The target was a Rieske domain-containing protein from Sedentaria: MADSNWHKVGDVTSLSRRRCHPLYAETNKNDDLVLLFARGQFHAMEAWCSHLGGPLFKGDIEDFQGRPHIMCPWHGYMFDVEKGTNSIGLRQEVFPTKVEEGHVWVQYKCPLKLEPIGR

The starting binder was a nanobody of 119 residues: EVQLVESGGGLVQPGGSLRLSCAASGFTEPYGHMSWVRQAPGKGLEWVSYIKDDGSRTNYADSVKGRFTISRDNSKNTLYLQMNSLRAEDTASYYCARRYFSPEIRLVWGQGTLVTVSS

This is the structural model for those sequences.
Amino acid sequence: MADSNWHKVGDVTSLSRRRCHPLYAETNKNDDLVLLFARGQFHAMEAWCSHLGGPLFKGDIEDFQGRPHIMCPWHGYMFDVEKGTNSIGLRQEVFPTKVEEGHVWVQYKCPLKLEPIGR
Amino acid sequence: EVQLVESGGGLVQPGGSLRLSCAASGFTEPYGHMSWVRQAPGKGLEWVSYIKDDGSRTNYADSVKGRFTISRDNSKNTLYLQMNSLRAEDTASYYCARRYFSPEIRLVWGQGTLVTVSS
Repeated sequence: MADSNWHKVGDVTSLSRRRCHPLYAETNKNDDLVLLFARGQFHAMEAWCSHLGGPLFKGDIEDFQGRPHIMCPWHGYMFDVEKGTNSIGLRQEVFPTKVEEGHVWVQYKCPLKLEPIGR
Repeated sequence: EVQLVESGGGLVQPGGSLRLSCAASGFTEPYGHMSWVRQAPGKGLEWVSYIKDDGSRTNYADSVKGRFTISRDNSKNTLYLQMNSLRAEDTASYYCARRYFSPEIRLVWGQGTLVTVSS
């Protein structure tokens, strides 16, 4: 199991104040994630829209068919925040999150930071 | 200067095959996620396929599933689309596309390559 791949990304209280946070991957920009907060829960997915690469962290969370979706600001495609699915077959990879001892954790192949990495 | 150049289009009979290539140059960043889109004469853009930067995940529009295969060779900075069992409705200009970060996030397109499926 990949238990050693859990990375602390920040304080629950601070992170729950906004719906979206970019999570900057130490490997490269293509690996960046977006942390989403909807209905009291955190979700993590690829930051870049699988359509044409638009920045999901600049999008809005919209309610669609009774479920929260992140909407890409470039072409308006919406992805279920939990499943990463889309009605026309686009898919975002999603990653486990957890809250422990007042911090949000994401299971991922590399560390993630809340501040841009100079690269 | 960043550039994407598609090639491999042409005239083919229904049931035939073509392989499209997209050569990338001038990008200063690591490899990016890439997509194929197409535009039939007089129609809007239609997403065809997506491939992750490391090639580990692909997605296809339902209209091409089982007939088209996206792939990439990062050592050559080249994206491919293998198109089999071609149909008249596949007639379109085919474009590759990639996100680029300089100086701001933008979409980079190739010039397109025309595929005509006709008897």

We'll number each chain sequentially, without an antibody numbering scheme. The site lay mostly in the target's loops and included the aromatic W48 and W74, the polar N30, and the acidic D31, E46 and E93. The nanobody met it with all three CDRs and some framework. Every structure and binding effect here is a computed estimate that experiments would still have to confirm.

## Design 1: K52L/R106T

In the binder's CDR2, K52 formed salt bridges with target E46 and E93, while R106 in CDR3 only grazed target W74. K52L/R106T rendered the binder far less potent in the prediction, with no reliable pose. Leucine cannot pair with acids, which may explain the loss, although the two substitutions weren't separated.

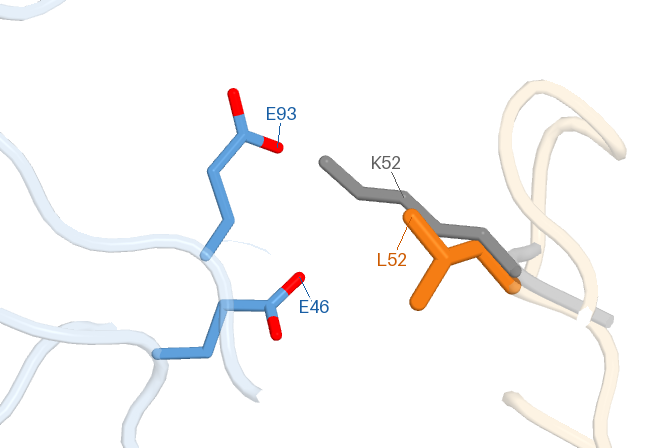
K52L beside target E46 and E93, with the old side chain gray, the new one orange and target residues blue. In every panel, a dashed line is a polar contact in that particular model; the discussion ignores those that don't recur across predictions.

## Design 2: H33Y/R106K

Back on the starting binder, H33 in CDR1 hydrogen-bonded to the backbone of target N30 and lay against W48; R106 was peripheral. What H33Y/R106K did, basically, was reduce predicted binding. The placement became uncertain. Tyrosine may have been too bulky at 33, but the lysine could have contributed.

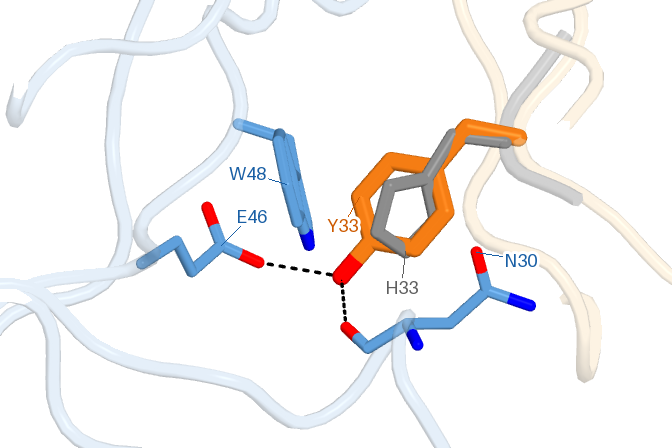
H33Y with target N30, E46 and W48.

## Design 3: P30D/L107V

Binder P30, in CDR1, brushed target N28 and N30, and L107, in CDR3, rested on target L52 and W74. Here's the takeaway for P30D/L107V: predicted binding improved. Both new residues kept the same partners, and binder H33 lost its packing on W48, so the contacts don't explain the gain. This became the best design so far, and both substitutions carried forward.

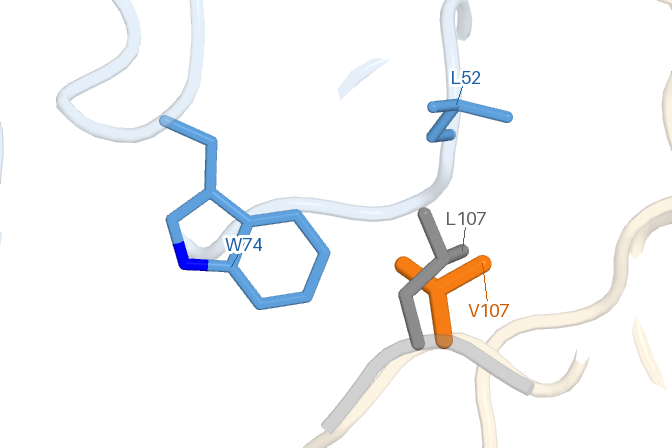
L107V with target L52 and W74.

## Design 4: R57Q/F101T

In CDR2, R57 made a salt bridge to target E46, a hydrogen bond to the R91 backbone and contact with E93. In CDR3, F101 lay against target K29 and W48. Bearing R57Q/F101T, the binder was predicted to bind much less strongly, and no dependable pose emerged. A charge and an aromatic ring went together, and either might have mattered.

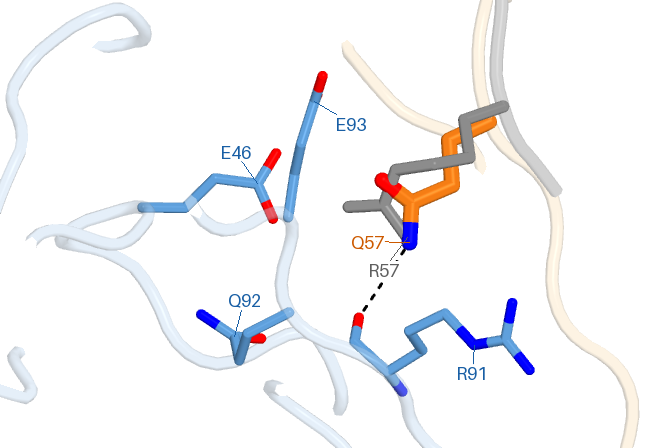
R57Q with target E46, R91, Q92 and E93.

## Design 5: F101Y

Now take F101 alone, with its ring against target K29 and W48. F101Y rendered the binder less potent in the model. Tyrosine held on to K29 but lost W48, suggesting that even an added hydroxyl disturbed the ring's fit.

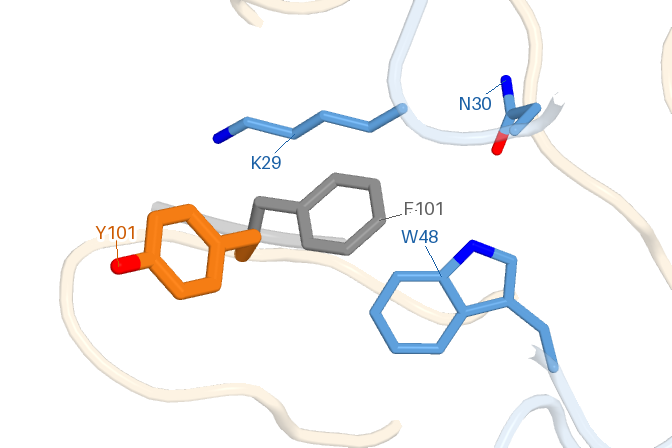
F101Y with target K29, N30 and W48.

## Design 6: R99F/V107S

R99, in CDR3, hydrogen-bonded to target N30 and the G53 backbone, and touched W48, G53 and W74. Binder V107 sat on L52 and W74. What R99F/V107S did was sharply reduce computed binding, leaving the pose unresolved. Phenylalanine lacks arginine's hydrogen-bond donors, and serine offers little hydrophobic surface, so both are plausible culprits.

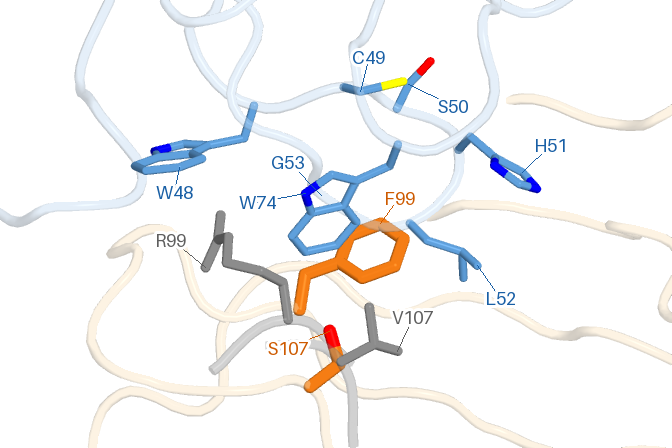
R99F/V107S amid target W48, L52, G53 and W74.

## Design 7: Y31N/R57Y

Y31, in CDR1, used its backbone to hydrogen-bond with target N30, while R57 engaged target E46, R91 and E93. The takeaway for Y31N/R57Y: predicted binding deteriorated badly, with no trustworthy pose. A backbone bond can survive a side-chain swap, so I'd suspect the lost charge at 57, without clearing the asparagine.

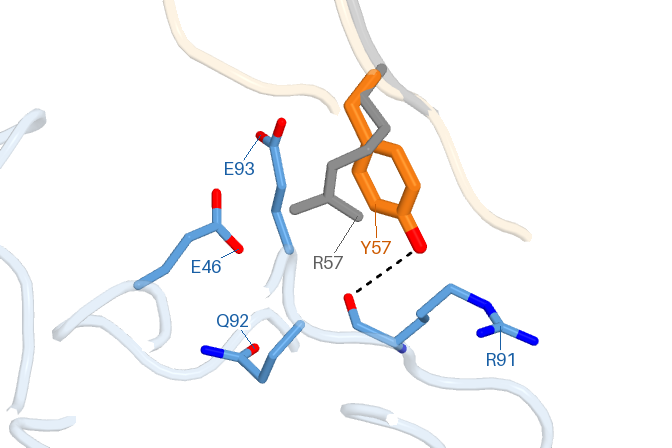
R57Y with target E46, R91, Q92 and E93.

## Design 8: Y100E/R106Q

Within CDR3, Y100 had no lasting contact with the target, and R106 just reached target W74. Bearing Y100E/R106Q, the binder was expected to bind more strongly. E100 likewise stayed clear, and Q106 still only skimmed W74. Overall charge or loop shape may have helped, but the contacts give no answer. Both substitutions joined the best design so far.

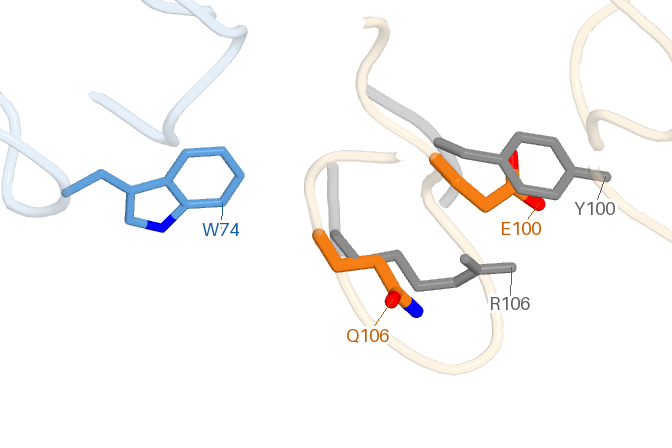
Y100E/R106Q with target W74.

## Design 9: E29N

E29, in CDR1, lightly touched target N28, K29 and N30. E29N rendered the binder less potent by prediction. Asparagine made no steady contact, and binder H33 lost its bond to the N30 backbone, although binder N59 and F101 gained contacts. Perhaps the negative charge near target K29 had helped position the loop.

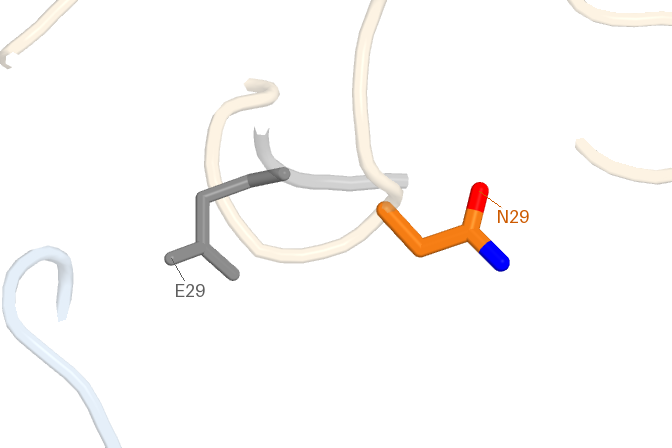
E29N, with the old binder laid onto the new pose and no target residue close enough to draw.

## Design 10: F101V

We return to F101, which covered target K29 and W48. What F101V did, basically, was cut predicted binding severely. Valine still touched both, and new hydrogen bonds appeared elsewhere, though binder W47 lost target G89. With tyrosine also faring worse, the likely lesson is that phenylalanine's size and shape mattered, beyond simply reaching those neighbors.

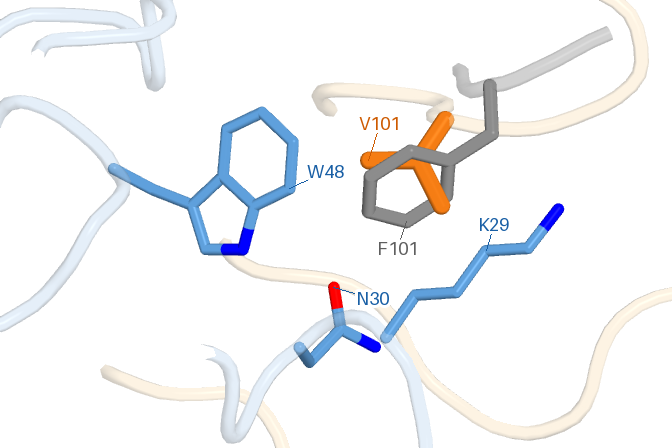
F101V with target K29, N30 and W48.

## Design 11: R99W/F101E

Binder R99 bonded to target N30 and G53, and both it and F101 leaned on W48. For R99W/F101E, the takeaway was that computed binding deteriorated steeply, without a credible pose. A bulky ring replaced a flexible hydrogen-bond donor, and an acid replaced a hydrophobic ring; either could have spoiled the fit around W48.

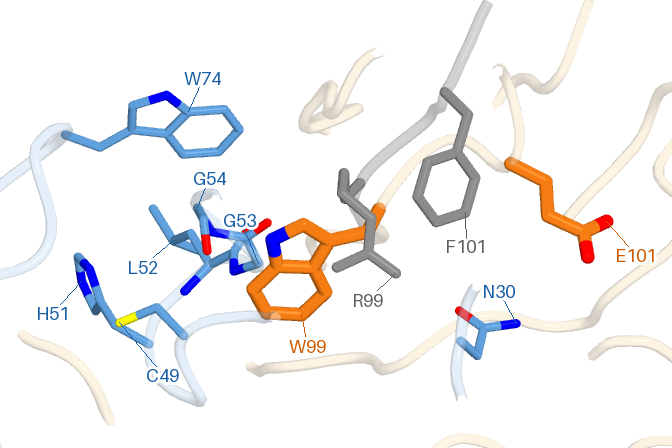
R99W/F101E laid onto the earlier design's pose, near target N30, L52, G53 and W74.

## Design 12: H33Q

By this point, H33's contact was its hydrogen bond to the backbone of target N30. Bearing H33Q, the binder bound more strongly in the prediction. Glutamine bonded instead to the backbone of target C49 and nestled against G53. Binder K52 traded its E93 salt bridge for one with D31, coming near the like-charged K109, and R57 gained packing on E46. A slim, neutral amide probably suited this stretch of exposed backbone. H33Q entered the best design so far.

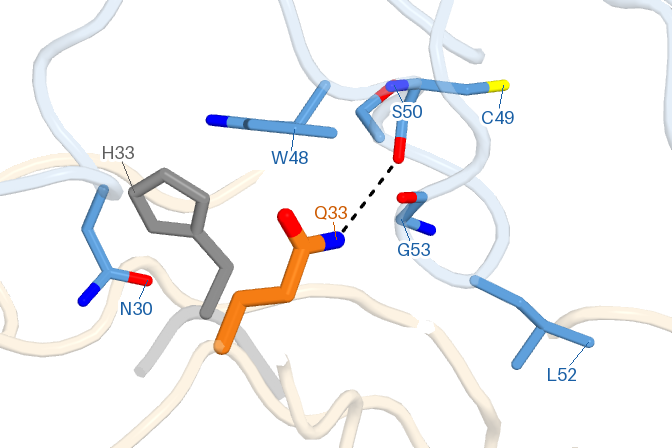
H33Q with target N30, W48, C49 and G53.

## Design 13: D53I

D53, in CDR2, hydrogen-bonded to and rested on target N30, but sat near another acid, target D31. D53I rendered the binder less potent in the calculation. Isoleucine found no stable partner, binder K52 switched from D31 to E46, and Q33 lost G53. The bond to N30 was apparently worth more than relief from charge repulsion.

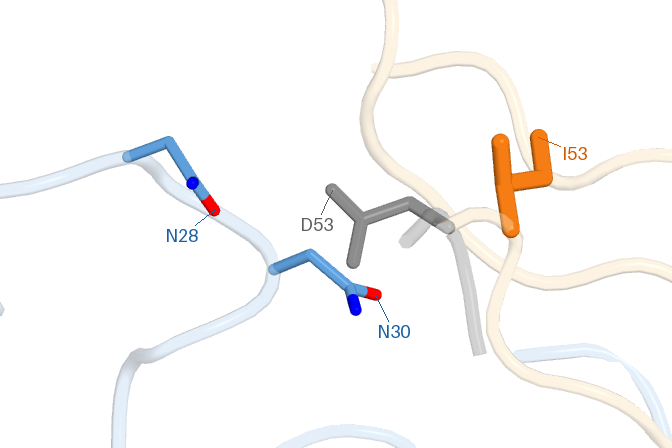
D53I with target N28 and N30.

## Design 14: D53L/I105Y

Here D53 again held target N30, while I105, in CDR3, lay on target W48 and W74. What D53L/I105Y did was greatly reduce modelled binding. Tyrosine kept both tryptophans and also reached target F57 and K58, but leucine made no steady contact, and K52 again left D31. Losing the N30 bond probably hurt once more; tyrosine's own effect remained unknown.

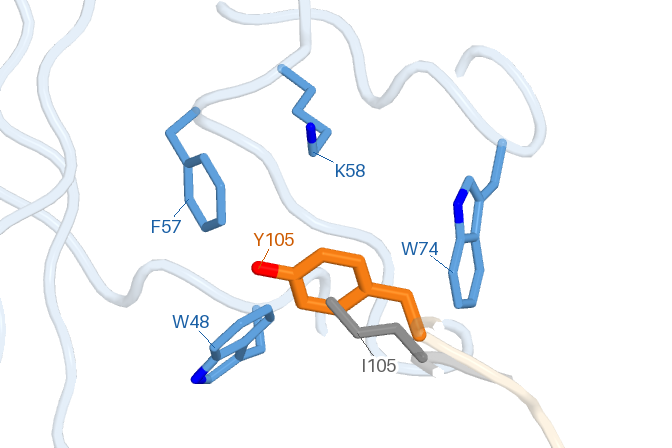
I105Y with target W48, F57, K58 and W74.

## Design 15: Q33R

Binder Q33 bonded to the backbone of target C49 and fitted against G53. The takeaway for Q33R: predicted binding deteriorated dramatically. Arginine reached the N30 backbone, W48 and E46, forming a salt bridge with the last. But Q33's contacts vanished, along with K52's bridge to D31 and R57's packing on E46. The long, charged side chain may have crowded its positive neighbors.

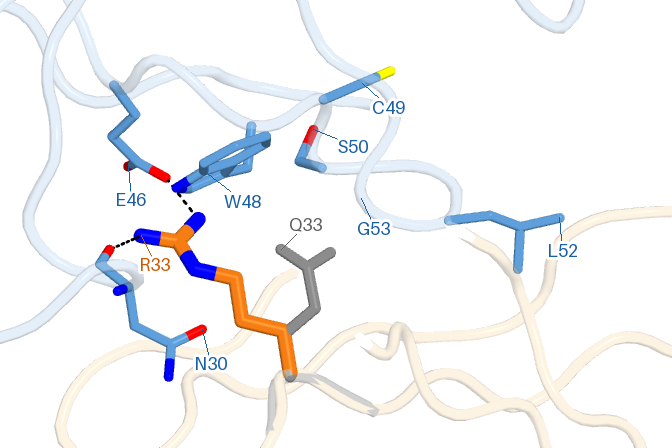
Q33R with target N30, E46, W48, C49 and G53.

## Design 16: R57K/R99Q

Binder R57 now bridged both target E46 and E93 and bonded to the R91 backbone; R99 engaged N30, W48 and G53. Bearing R57K/R99Q, the binder was predicted to bind far less strongly and had no convincing pose. Lysine preserved charge and glutamine polarity, so arginine's broad, multi-donor tip may have been needed at one or both positions.

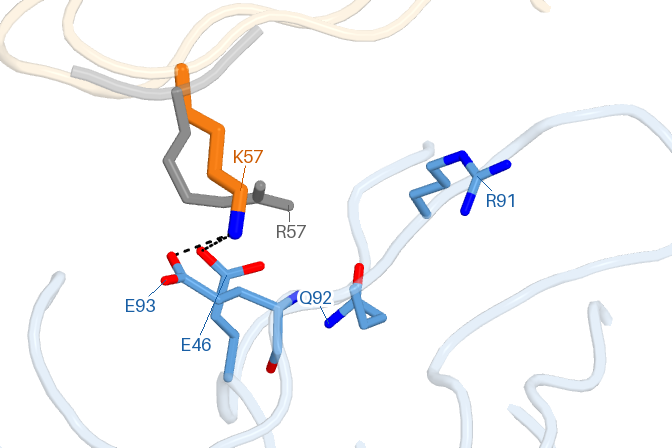
R57K with target E46, R91, Q92 and E93.

## Design 17: R57W/R99K

The same two arginines were in play, R57 at the target's acidic pair and R99 at N30, W48 and G53. R57W/R99K rendered the binder much less potent in the model. Tryptophan kept the R91 backbone bond and lay along R91, Q92 and E93, but could form no salt bridges. Lysine kept W48 and G53 but missed N30. Those polar losses probably outweighed the new contacts, including binder Y50's bond to E46.

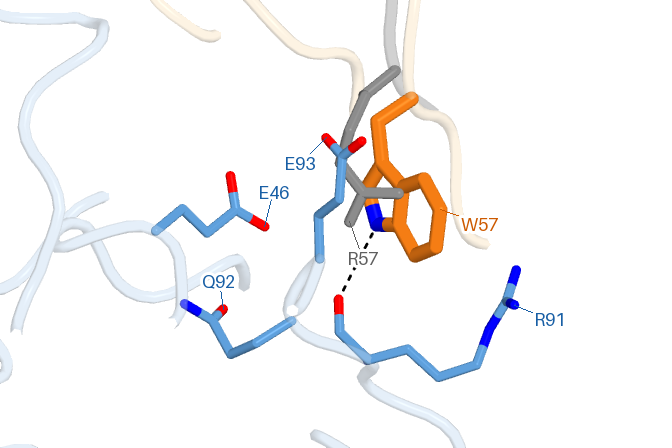
R57W with target E46, R91, Q92 and E93.

## The resulting binder

The best design overall was design 12, carrying P30D/H33Q/Y100E/R106Q/L107V. It had a confidently modelled interface and far better predicted binding than the start.

Its sequence was: EVQLVESGGGLVQPGGSLRLSCAASGFTEDYGQMSWVRQAPGKGLEWVSYIKDDGSRTNYADSVKGRFTISRDNSKNTLYLQMNSLRAEDTASYYCARREFSPEIQVVWGQGTLVTVSS

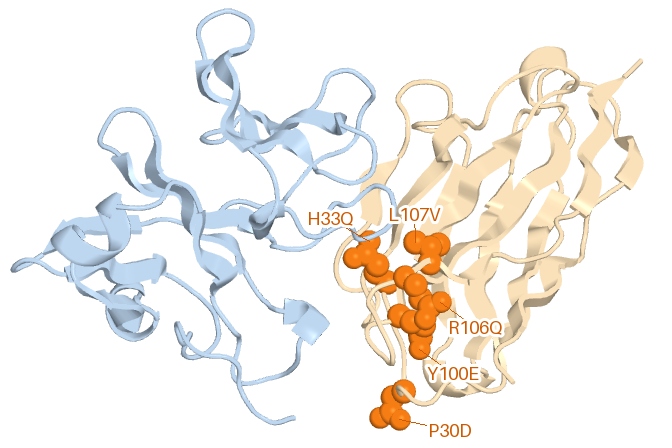
The final complex, target pale blue and binder pale orange, with side chains that differ from the start as orange spheres.

So what does this target want? The predictions favored glutamine at binder position 33 for the target's C49 backbone, aspartate at 53 for N30, and phenylalanine at 101 against K29 and W48. They also favored keeping R57 for E46 and E93, R99 for N30 and G53, and K52 near the target's acids, though those three were only changed in pairs with another substitution.

Hydrophobic I105 and V107 covered the target's tryptophans, and the untested binder residues S35, W47, Y50, D62 and W109 completed the interface. The predictions argued against a large or positive residue at 33, a hydrophobic one at 53, replacing the phenylalanine at 101, or losing the acid at 29. They left more freedom at the edges, at 30, 100 and 106, and they did not reward extra contacts that came at the expense of the central polar bonds.